The target is Protease I, and its sequence is: MANELSGKRVAILAASGVEQVELEQPRKAADDAGASTTLISVDTGEIQAMNGDINPGDTFSVDRAIADVSADDFDALILPGGTCNPDTLRQNGDVIAFVQAIAGAGKPIAAICHAPWTLVEADLVRGKRLTSFPSLRTDIRNAGGDVVDEQVVVDQGLITSRNPDDLDAFCATIVKEFA

The binder is a 63-residue, three-helix miniprotein that starts as: SREEEFREALERLQRLLERMSPEERERRLEYYYYWYEYYKRRGDDYYVYLKDYFIEYIRRRYQ

Computed backbone of the complex, before any changes:
Amino acid sequence: MANELSGKRVAILAASGVEQVELEQPRKAADDAGASTTLISVDTGEIQAMNGDINPGDTFSVDRAIADVSADDFDALILPGGTCNPDTLRQNGDVIAFVQAIAGAGKPIAAICHAPWTLVEADLVRGKRLTSFPSLRTDIRNAGGDVVDEQVVVDQGLITSRNPDDLDAFCATIVKEFA
Amino acid sequence: SREEEFREALERLQRLLERMSPEERERRLEYYYYWYEYYKRRGDDYYVYLKDYFIEYIRRRYQ
Repeated sequence: MANELSGKRVAILAASGVEQVELEQPRKAADDAGASTTLISVDTGEIQAMNGDINPGDTFSVDRAIADVSADDFDALILPGGTCNPDTLRQNGDVIAFVQAIAGAGKPIAAICHAPWTLVEADLVRGKRLTSFPSLRTDIRNAGGDVVDEQVVVDQGLITSRNPDDLDAFCATIVKEFA
Repeated sequence: SREEEFREALERLQRLLERMSPEERERRLEYYYYWYEYYKRRGDDYYVYLKDYFIEYIRRRYQ
């Protein structure tokens, strides 16, 4: 699959605490397919990624702070997991507004692992079929989502997966759905 | 430094855990057991040690 995403501007939104493999692999998949990817965070500088939630991994340079971007700048959004990452994101009003604006414009969103915490906060799971890491199932259900245990779920532009073992399917689906 | 990176990561996790109910914290153990199996398949003994230390830390602090 080559150049399927040529001309597409893909936002990747993450804070410190992001699971490293859930940031790196979707970014690589989108870049390899010809997309222009942008790492957005709550502030400029670097974010600290994690390996298995508790073991610090690499740091990643932030391309743009959330306050300096608009949903109009992007065609699609990727939300990697970890736990402190989506927990930080869901507490930031500019993040929530940005994610809501992407969804409101009908643009696709891919979210893996604990990333749906941000979608719950943005009220974007209600009436949608999705998956997540199992510990979020109650949160999603209480927010009106139809949560299932599947490798990848696609429902009207929302692409979700559970954990790093799903990454191959998640990334292939991102390339397909973001085209 | 590596030590400072770990301290900062632990502080972020502590803030998250402090906002969780006991039930939410218990569900998080499932996440760490997922990672245990993930890294065990890869022969990574360091994660086994780190997970055991972290789980004991949670139990002592948040009984």

The site includes the target's stretch from Gln48 to Pro56, a patch around Thr83 and Cys84, and a surface formed by Cys113, His114, Phe133 and Asn163 to Asp165. All structures and binding outcomes here are computed predictions, not measurements.

## Variant 1

On the binder's second helix, Glu30 grazes target Phe133 and Pro134, Tyr34 hydrogen-bonds to target Asn163 and Asp165, and Trp35 rests against target Glu19, Gly52 and Pro164. Does E30Y+Y34F+W35F help or harm binding?

Result: It greatly harms predicted binding, and no reliable pose emerges. Losing the tyrosine hydroxyl or the larger tryptophan ring may matter, but the three substitutions cannot be separated.

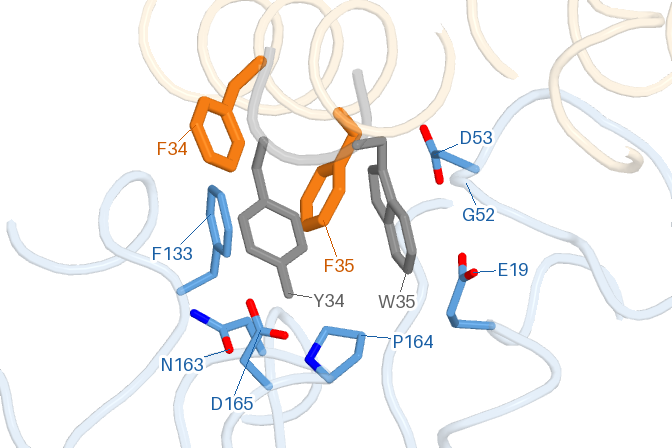
W35F and Y34F are overlaid on the earlier pose near target Glu19, Pro164 and Asp165, with old side chains gray, new ones orange and target residues blue. These views use one predicted model apiece and draw its polar contacts as dashes; the description keeps to bonds found in a majority of the models.

## Variant 2

Binder Glu5 leans on target Pro56, Tyr32 hydrogen-bonds to target Asp53, and Arg41 forms a salt bridge with target Asp165. Does E5K+Y32R+R41P leave binding intact?

Result: No, predicted binding is severely impaired, and the binder's placement becomes uncertain. Proline may disrupt the second helix, though either charged replacement could also contribute.

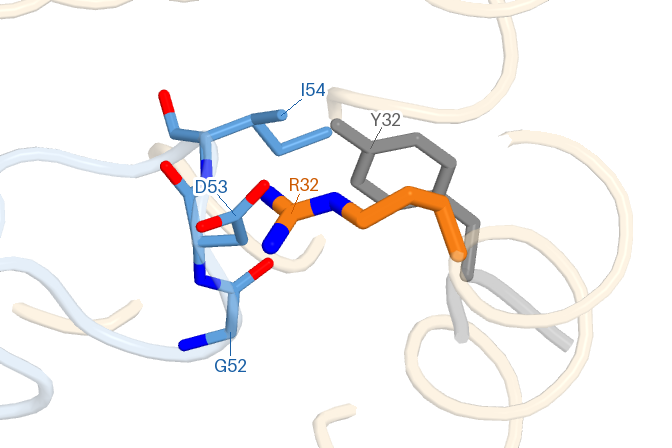
Y32R is overlaid on the earlier pose beside target Gly52, Asp53 and Ile54.

## Variant 3

E5D+R19F+Y34K changes binder Glu5 and Tyr34 again, along with Arg19, which pairs with target Asp87 but sits near the like-charged target Arg90. How does it compare with the starting design?

Result: It probably underperforms by a wide margin. No dependable complex is modelled. Losing an aromatic ring and a salt bridge together is a plausible cause.

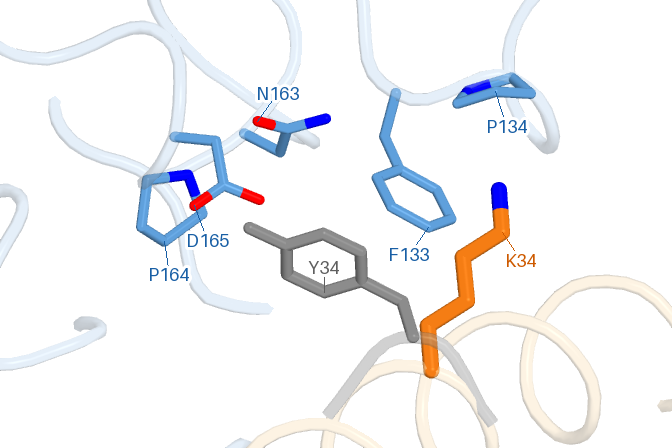
Y34K is overlaid on the earlier pose near target Phe133, Pro164 and Asp165.

## Variant 4

E5A+W35F shrinks two binder side chains, one touching target Pro56 and the other target Glu19, Gly52 and Pro164. Does the variant gain or lose affinity?

Result: It loses much of its predicted affinity and has no clear pose. Phenylalanine may be too small to replace tryptophan here, although the alanine could share responsibility.

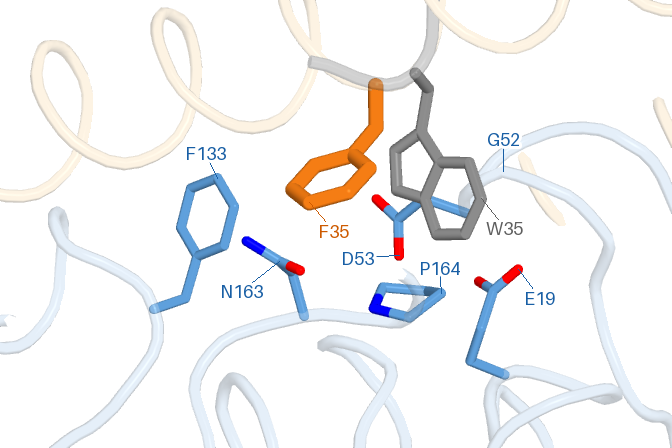
W35F is overlaid on the earlier pose among target Glu19, Gly52 and Pro164.

## Variant 5

Arg28, on the binder's second helix, forms a salt bridge with target Asp53 and a hydrogen bond with target Thr83. Does the charge reversal R28E favour or disfavour binding?

Result: It favours predicted binding and becomes the best design so far. Binder Glu28 now hydrogen-bonds to target His114 and Ser135. Both can donate hydrogen bonds to a carboxylate, which may outweigh the lost salt bridge.

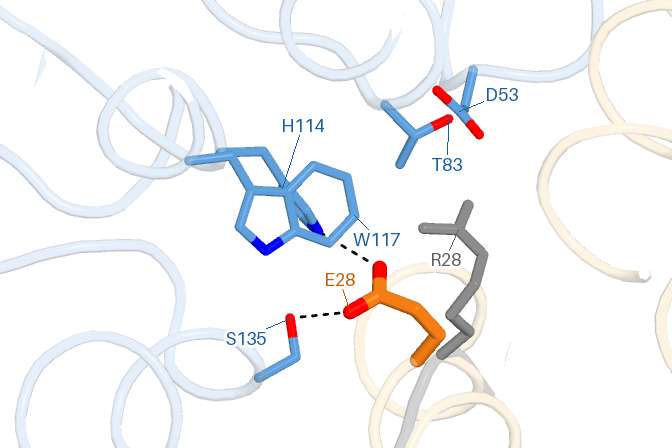
R28E is shown with target Asp53, Thr83, His114 and Ser135.

## Variant 6

Lys51, on the binder's third helix, only brushes target Ile54. Does adding K51Y help or harm?

Result: It harms predicted binding. Binder Tyr51 hydrogen-bonds to target Asn55 and the backbone of target Gly52, but the pose shifts, and binder Arg2, Glu5 and Phe6 lose contacts with target Asn55 and Pro56. Accommodating the ring seems to cost more than it returns.

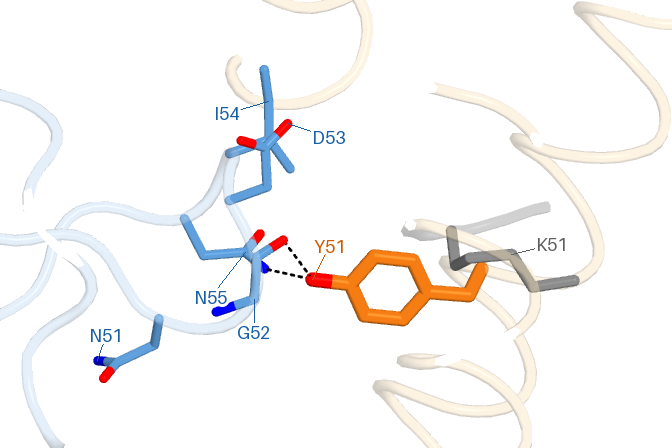
K51Y is shown beside target Gly52, Ile54 and Asn55.

## Variant 7

The neighbouring binder residue, Leu50, makes a nonpolar contact with target Ile54. Does L50Q leave binding intact?

Result: No, it impairs modelled binding. Binder Gln50 hydrogen-bonds to target Asn55, but again the pose shifts and the start of the first helix loses contacts. In this setting, leucine may help hold the binder in position.

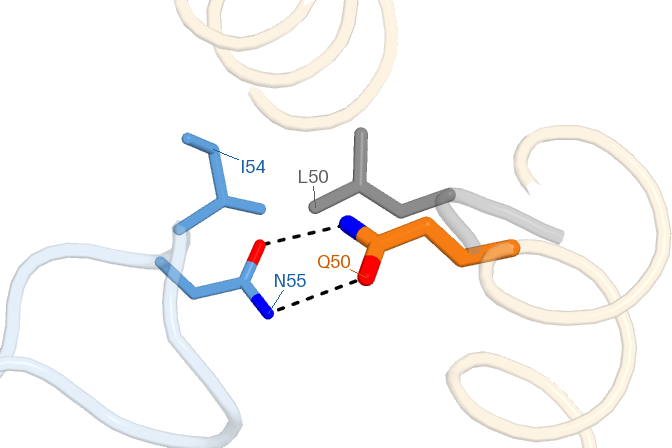
L50Q is shown beside target Ile54 and Asn55.

## Variant 8

Binder Tyr31 nestles among target Asp53, Thr83, Cys113, His114 and Phe133. Along the same helix, Trp35 meets target Pro164 and Arg42 pairs with target Asp165. How does Y31V+W35S+R42N compare with the best design so far?

Result: It probably falls far short, with no trustworthy pose. Removing two large rings likely hollows out the interface, though no single substitution can be blamed.

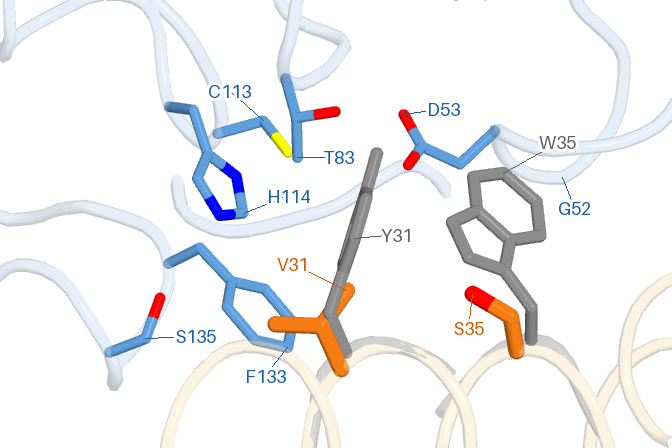
Y31V and W35S are overlaid on the earlier pose near target Asp53, His114 and Phe133.

## Variant 9

Binder Leu16 lies against target Thr83, Cys84 and Asp87, Arg27 against target Thr138, and Leu50 against target Ile54. Does L16Y+R27N+L50I gain or lose affinity?

Result: Predicted affinity drops sharply. Tyr16 keeps only target Cys84, Asn27 meets target Ser135, and Ile50 scarcely reaches target Asn55. Binder Glu28 also ends up near the negative target Asp53, so both poorer fit and repulsion may contribute.

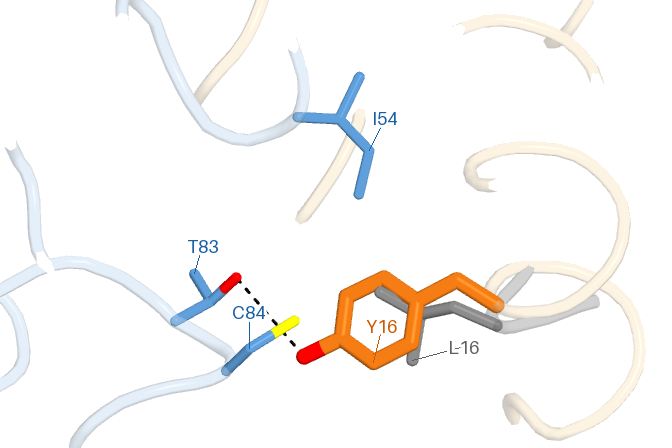
L16Y is shown near target Thr83 and Cys84, with the old binder overlaid on the new pose.

## Variant 10

Glu5, on the binder's first helix, rests on target Pro56. Does E5Q, which keeps the size but removes the charge, favour or disfavour binding?

Result: It does neither in the prediction, and is not kept. Binder Gln5 retains that contact and adds a hydrogen bond to target Gln48, perhaps merely replacing one made with water.

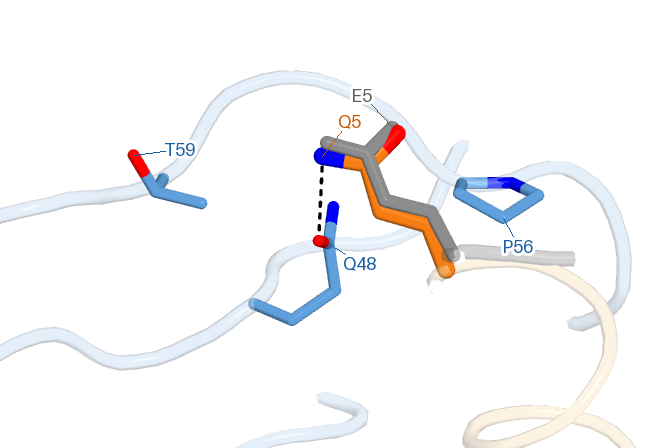
E5Q is shown with target Gln48, Pro56 and Thr59.

## Variant 11

E5F+E24Q removes two binder acids: Glu5, on target Pro56, and Glu24, near the like-charged target Asp139. Does this help or harm?

Result: It harms predicted binding badly, despite removing the apparent repulsion. Phe5 still touches target Pro56 and Gln24 skims target Asp139, but binder Phe6, Ala9 and Arg12 each lose a contact. The bulky ring may unsettle the first helix, though its effect is not isolated.

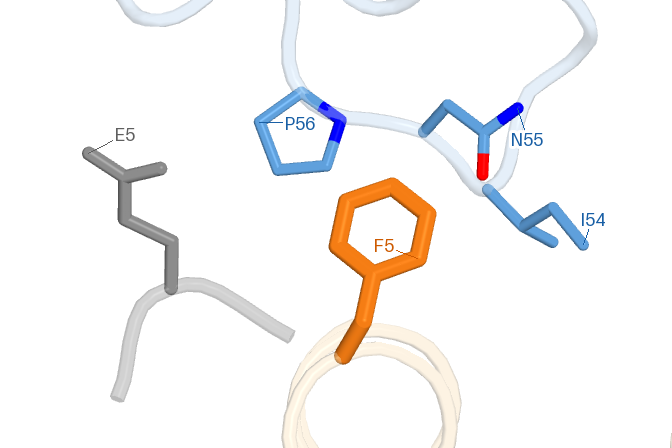
E5F is shown near target Asn55 and Pro56, with the old binder overlaid on the new pose.

## Variant 12

Binder Arg2 hydrogen-bonds to target Asn55, Glu28 does so to target His114 and Ser135, and Trp35 spans target Glu19, Gly52 and Pro164. Does R2F+E28S+W35S leave binding intact?

Result: No, expected binding is far weaker, and the pose is unresolved. Disturbing three separate points of attachment is probably too much.

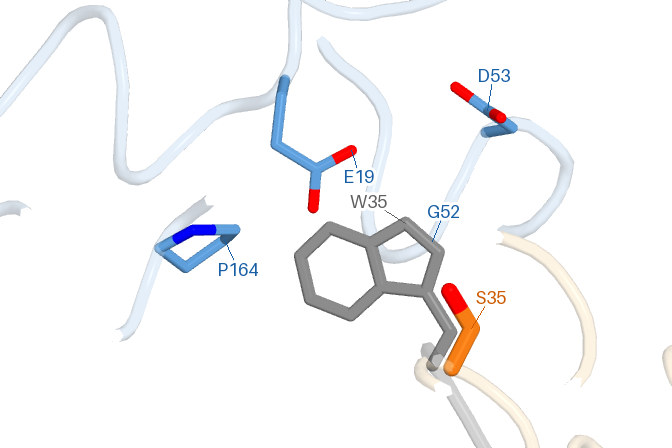
W35S is shown with target Glu19, Gly52, Asp53 and Pro164.

## Variant 13

W35K changes only the binder tryptophan lying against target Glu19, Gly52 and Pro164. How does it compare with the best design so far?

Result: It probably underperforms heavily. Binder Lys35 gains a salt bridge to target Asp53 and a hydrogen bond to target Thr83, but leaves target Glu19 and Pro164. This suggests that polar bonds from a thin, flexible chain cannot replace the ring's broad surface.

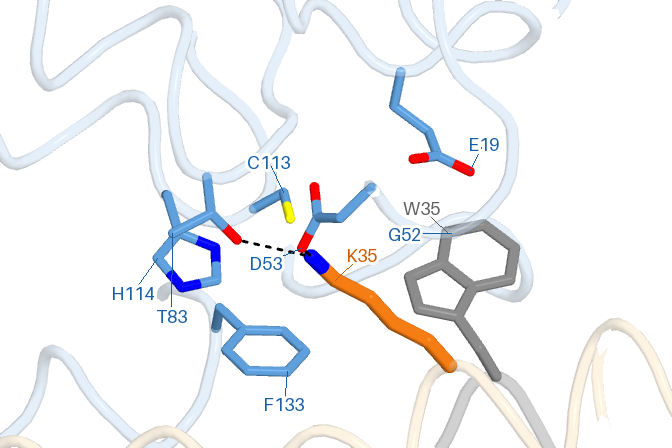
W35K is shown with target Glu19, Asp53, Thr83 and Phe133.

## Variant 14

Binder Arg42 pairs with target Asp165, Tyr46 grazes target Asn55, and Phe54 presses on target Ile54. Does R42N+Y46S+F54S gain or lose affinity?

Result: It loses predicted affinity. Asn42 and Ser46 make no lasting contact, Ser54 hardly reaches target Ile54, and binder Tyr32 loses that partner too. Reduced nonpolar packing and the missing salt bridge may both count.

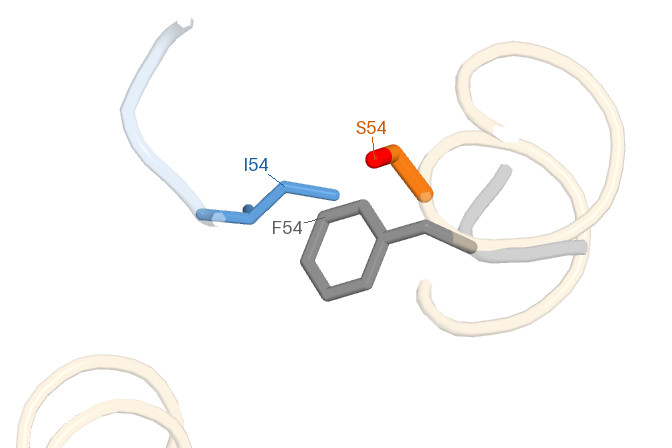
F54S is shown beside target Ile54.

## Variant 15

Arg12, on the binder's first helix, lies against target Ser16 and Cys84. Does R12L favour or disfavour binding?

Result: It disfavours modelled binding. Leu12 only just reaches target Cys84, and binder Phe6, Ala9 and Leu16 each lose a contact. Arginine's length probably helps seat this helix.

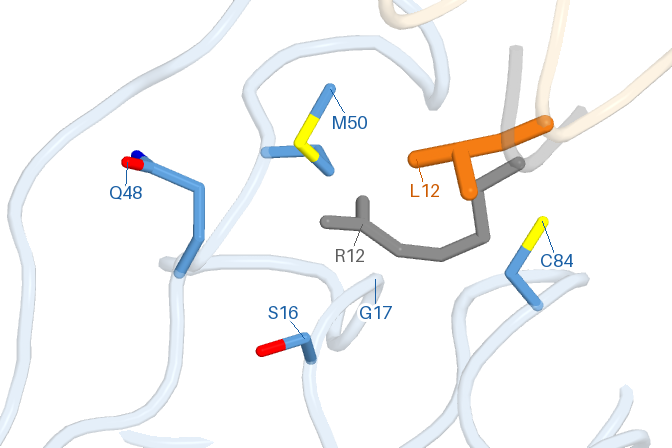
R12L is shown with target Ser16, Met50 and Cys84.

## Variant 16

R12D+R27L+W35Y replaces the binder arginines touching target Cys84 and Thr138, and puts a smaller aromatic where tryptophan meets target Glu19, Gly52 and Pro164. Does it help or harm?

Result: It greatly harms predicted binding. Asp12 makes only a glancing contact with target Cys84, Leu27 moves to target Ser135, and Tyr35 keeps all three partners. Lost reach at position 12 would fit the previous variant, but the contacts do not fully explain so large a drop.

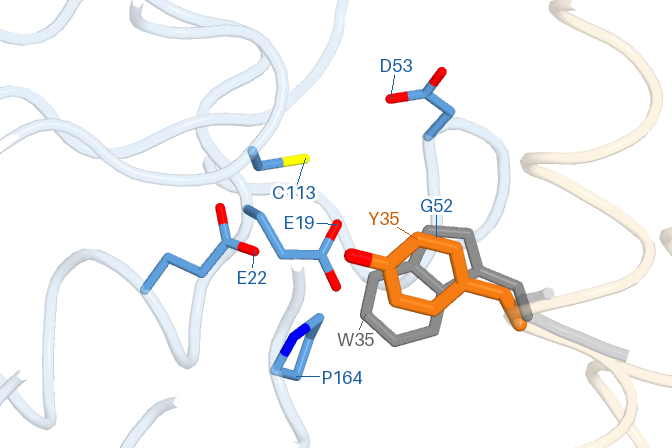
W35Y is shown with target Glu19, Gly52 and Pro164.

## Variant 17

Leu13, on the binder's first helix, touches target Cys84, while Leu50 touches target Ile54. Does L13I+L50Q leave binding intact?

Result: Yes, and predicted binding improves, so both substitutions join R28E in the best design so far. Ile13 touches both target Cys84 and Ile54, and Gln50 rests on target Asn55. Since L50Q alone is unfavourable, isoleucine makes the difference here, perhaps by replacing the lost nonpolar contact. L13I alone is untested.

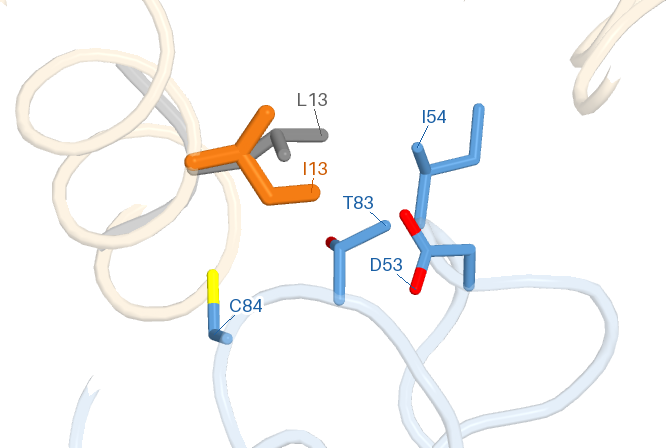
L13I is shown with target Ile54, Thr83 and Cys84.

## Variant 18

Binder Glu5 rests on target Pro56, and Leu10 has no consistent target contact. Binder Lys51 now touches target Gly52 and Ile54, and hydrogen-bonds to the target's Asn55 and Asn51 backbone. How does E5Q+L10F+K51H compare with the best design so far?

Result: It probably outperforms that design, and all three substitutions are kept. Gln5 hydrogen-bonds to target Gln48, and His51 to the backbone of target Gly52. Phe10 has no steady target partner but might improve packing within the binder. E5Q alone changes little in the earlier setting, and the source of this gain remains uncertain.

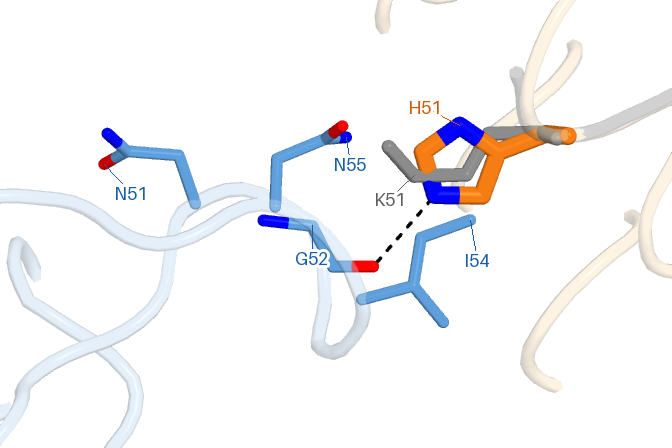
K51H is shown with target Asn51, Gly52, Ile54 and Asn55.

## What the target wants

The best design overall carries E5Q+L10F+L13I+R28E+L50Q+K51H and is predicted to bind far better than the start. Its sequence is: SREEQFREAFERIQRLLERMSPEERERELEYYYYWYEYYKRRGDDYYVYQHDYFIEYIRRRYQ

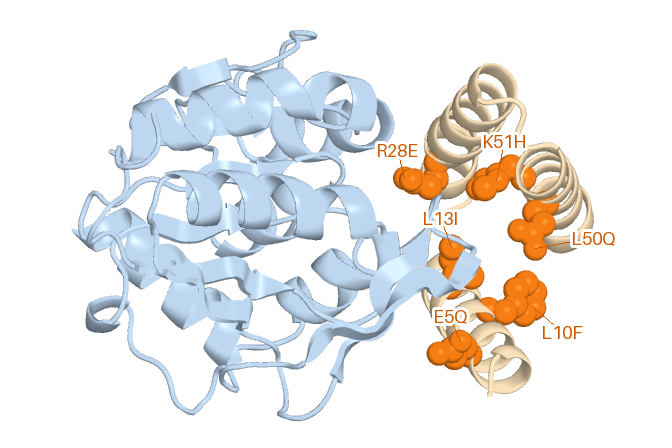
The final complex shows the target in pale blue and the binder in pale orange, with substituted side chains as orange spheres.

The predictions favour an aromatic face on the binder's second helix. Trp35, against target Glu19, Gly52 and Pro164, has the strongest support: every variant replacing it fares far worse, although only lysine is tried alone. Binder Tyr31, Tyr32 and Tyr34 also look worth keeping, on evidence from combined substitutions. At binder position 28, glutamate reaching target His114 and Ser135 is preferred to arginine.

On the binder's other helices, they favour the long Arg12 near target Ser16, aliphatic Ile13 and Leu16 at target Cys84, and packing on target Ile54, supplied by binder His51 and Phe54. Binder Gln50 is favoured only alongside Ile13, and Gln5, Phe10 and His51 are supported as a group.

The predictions argue against shrinking the central rings, shortening binder Arg12, or placing tyrosine at binder position 51. A new hydrogen bond or salt bridge is a poor guide to predicted affinity when it comes at the expense of existing packing.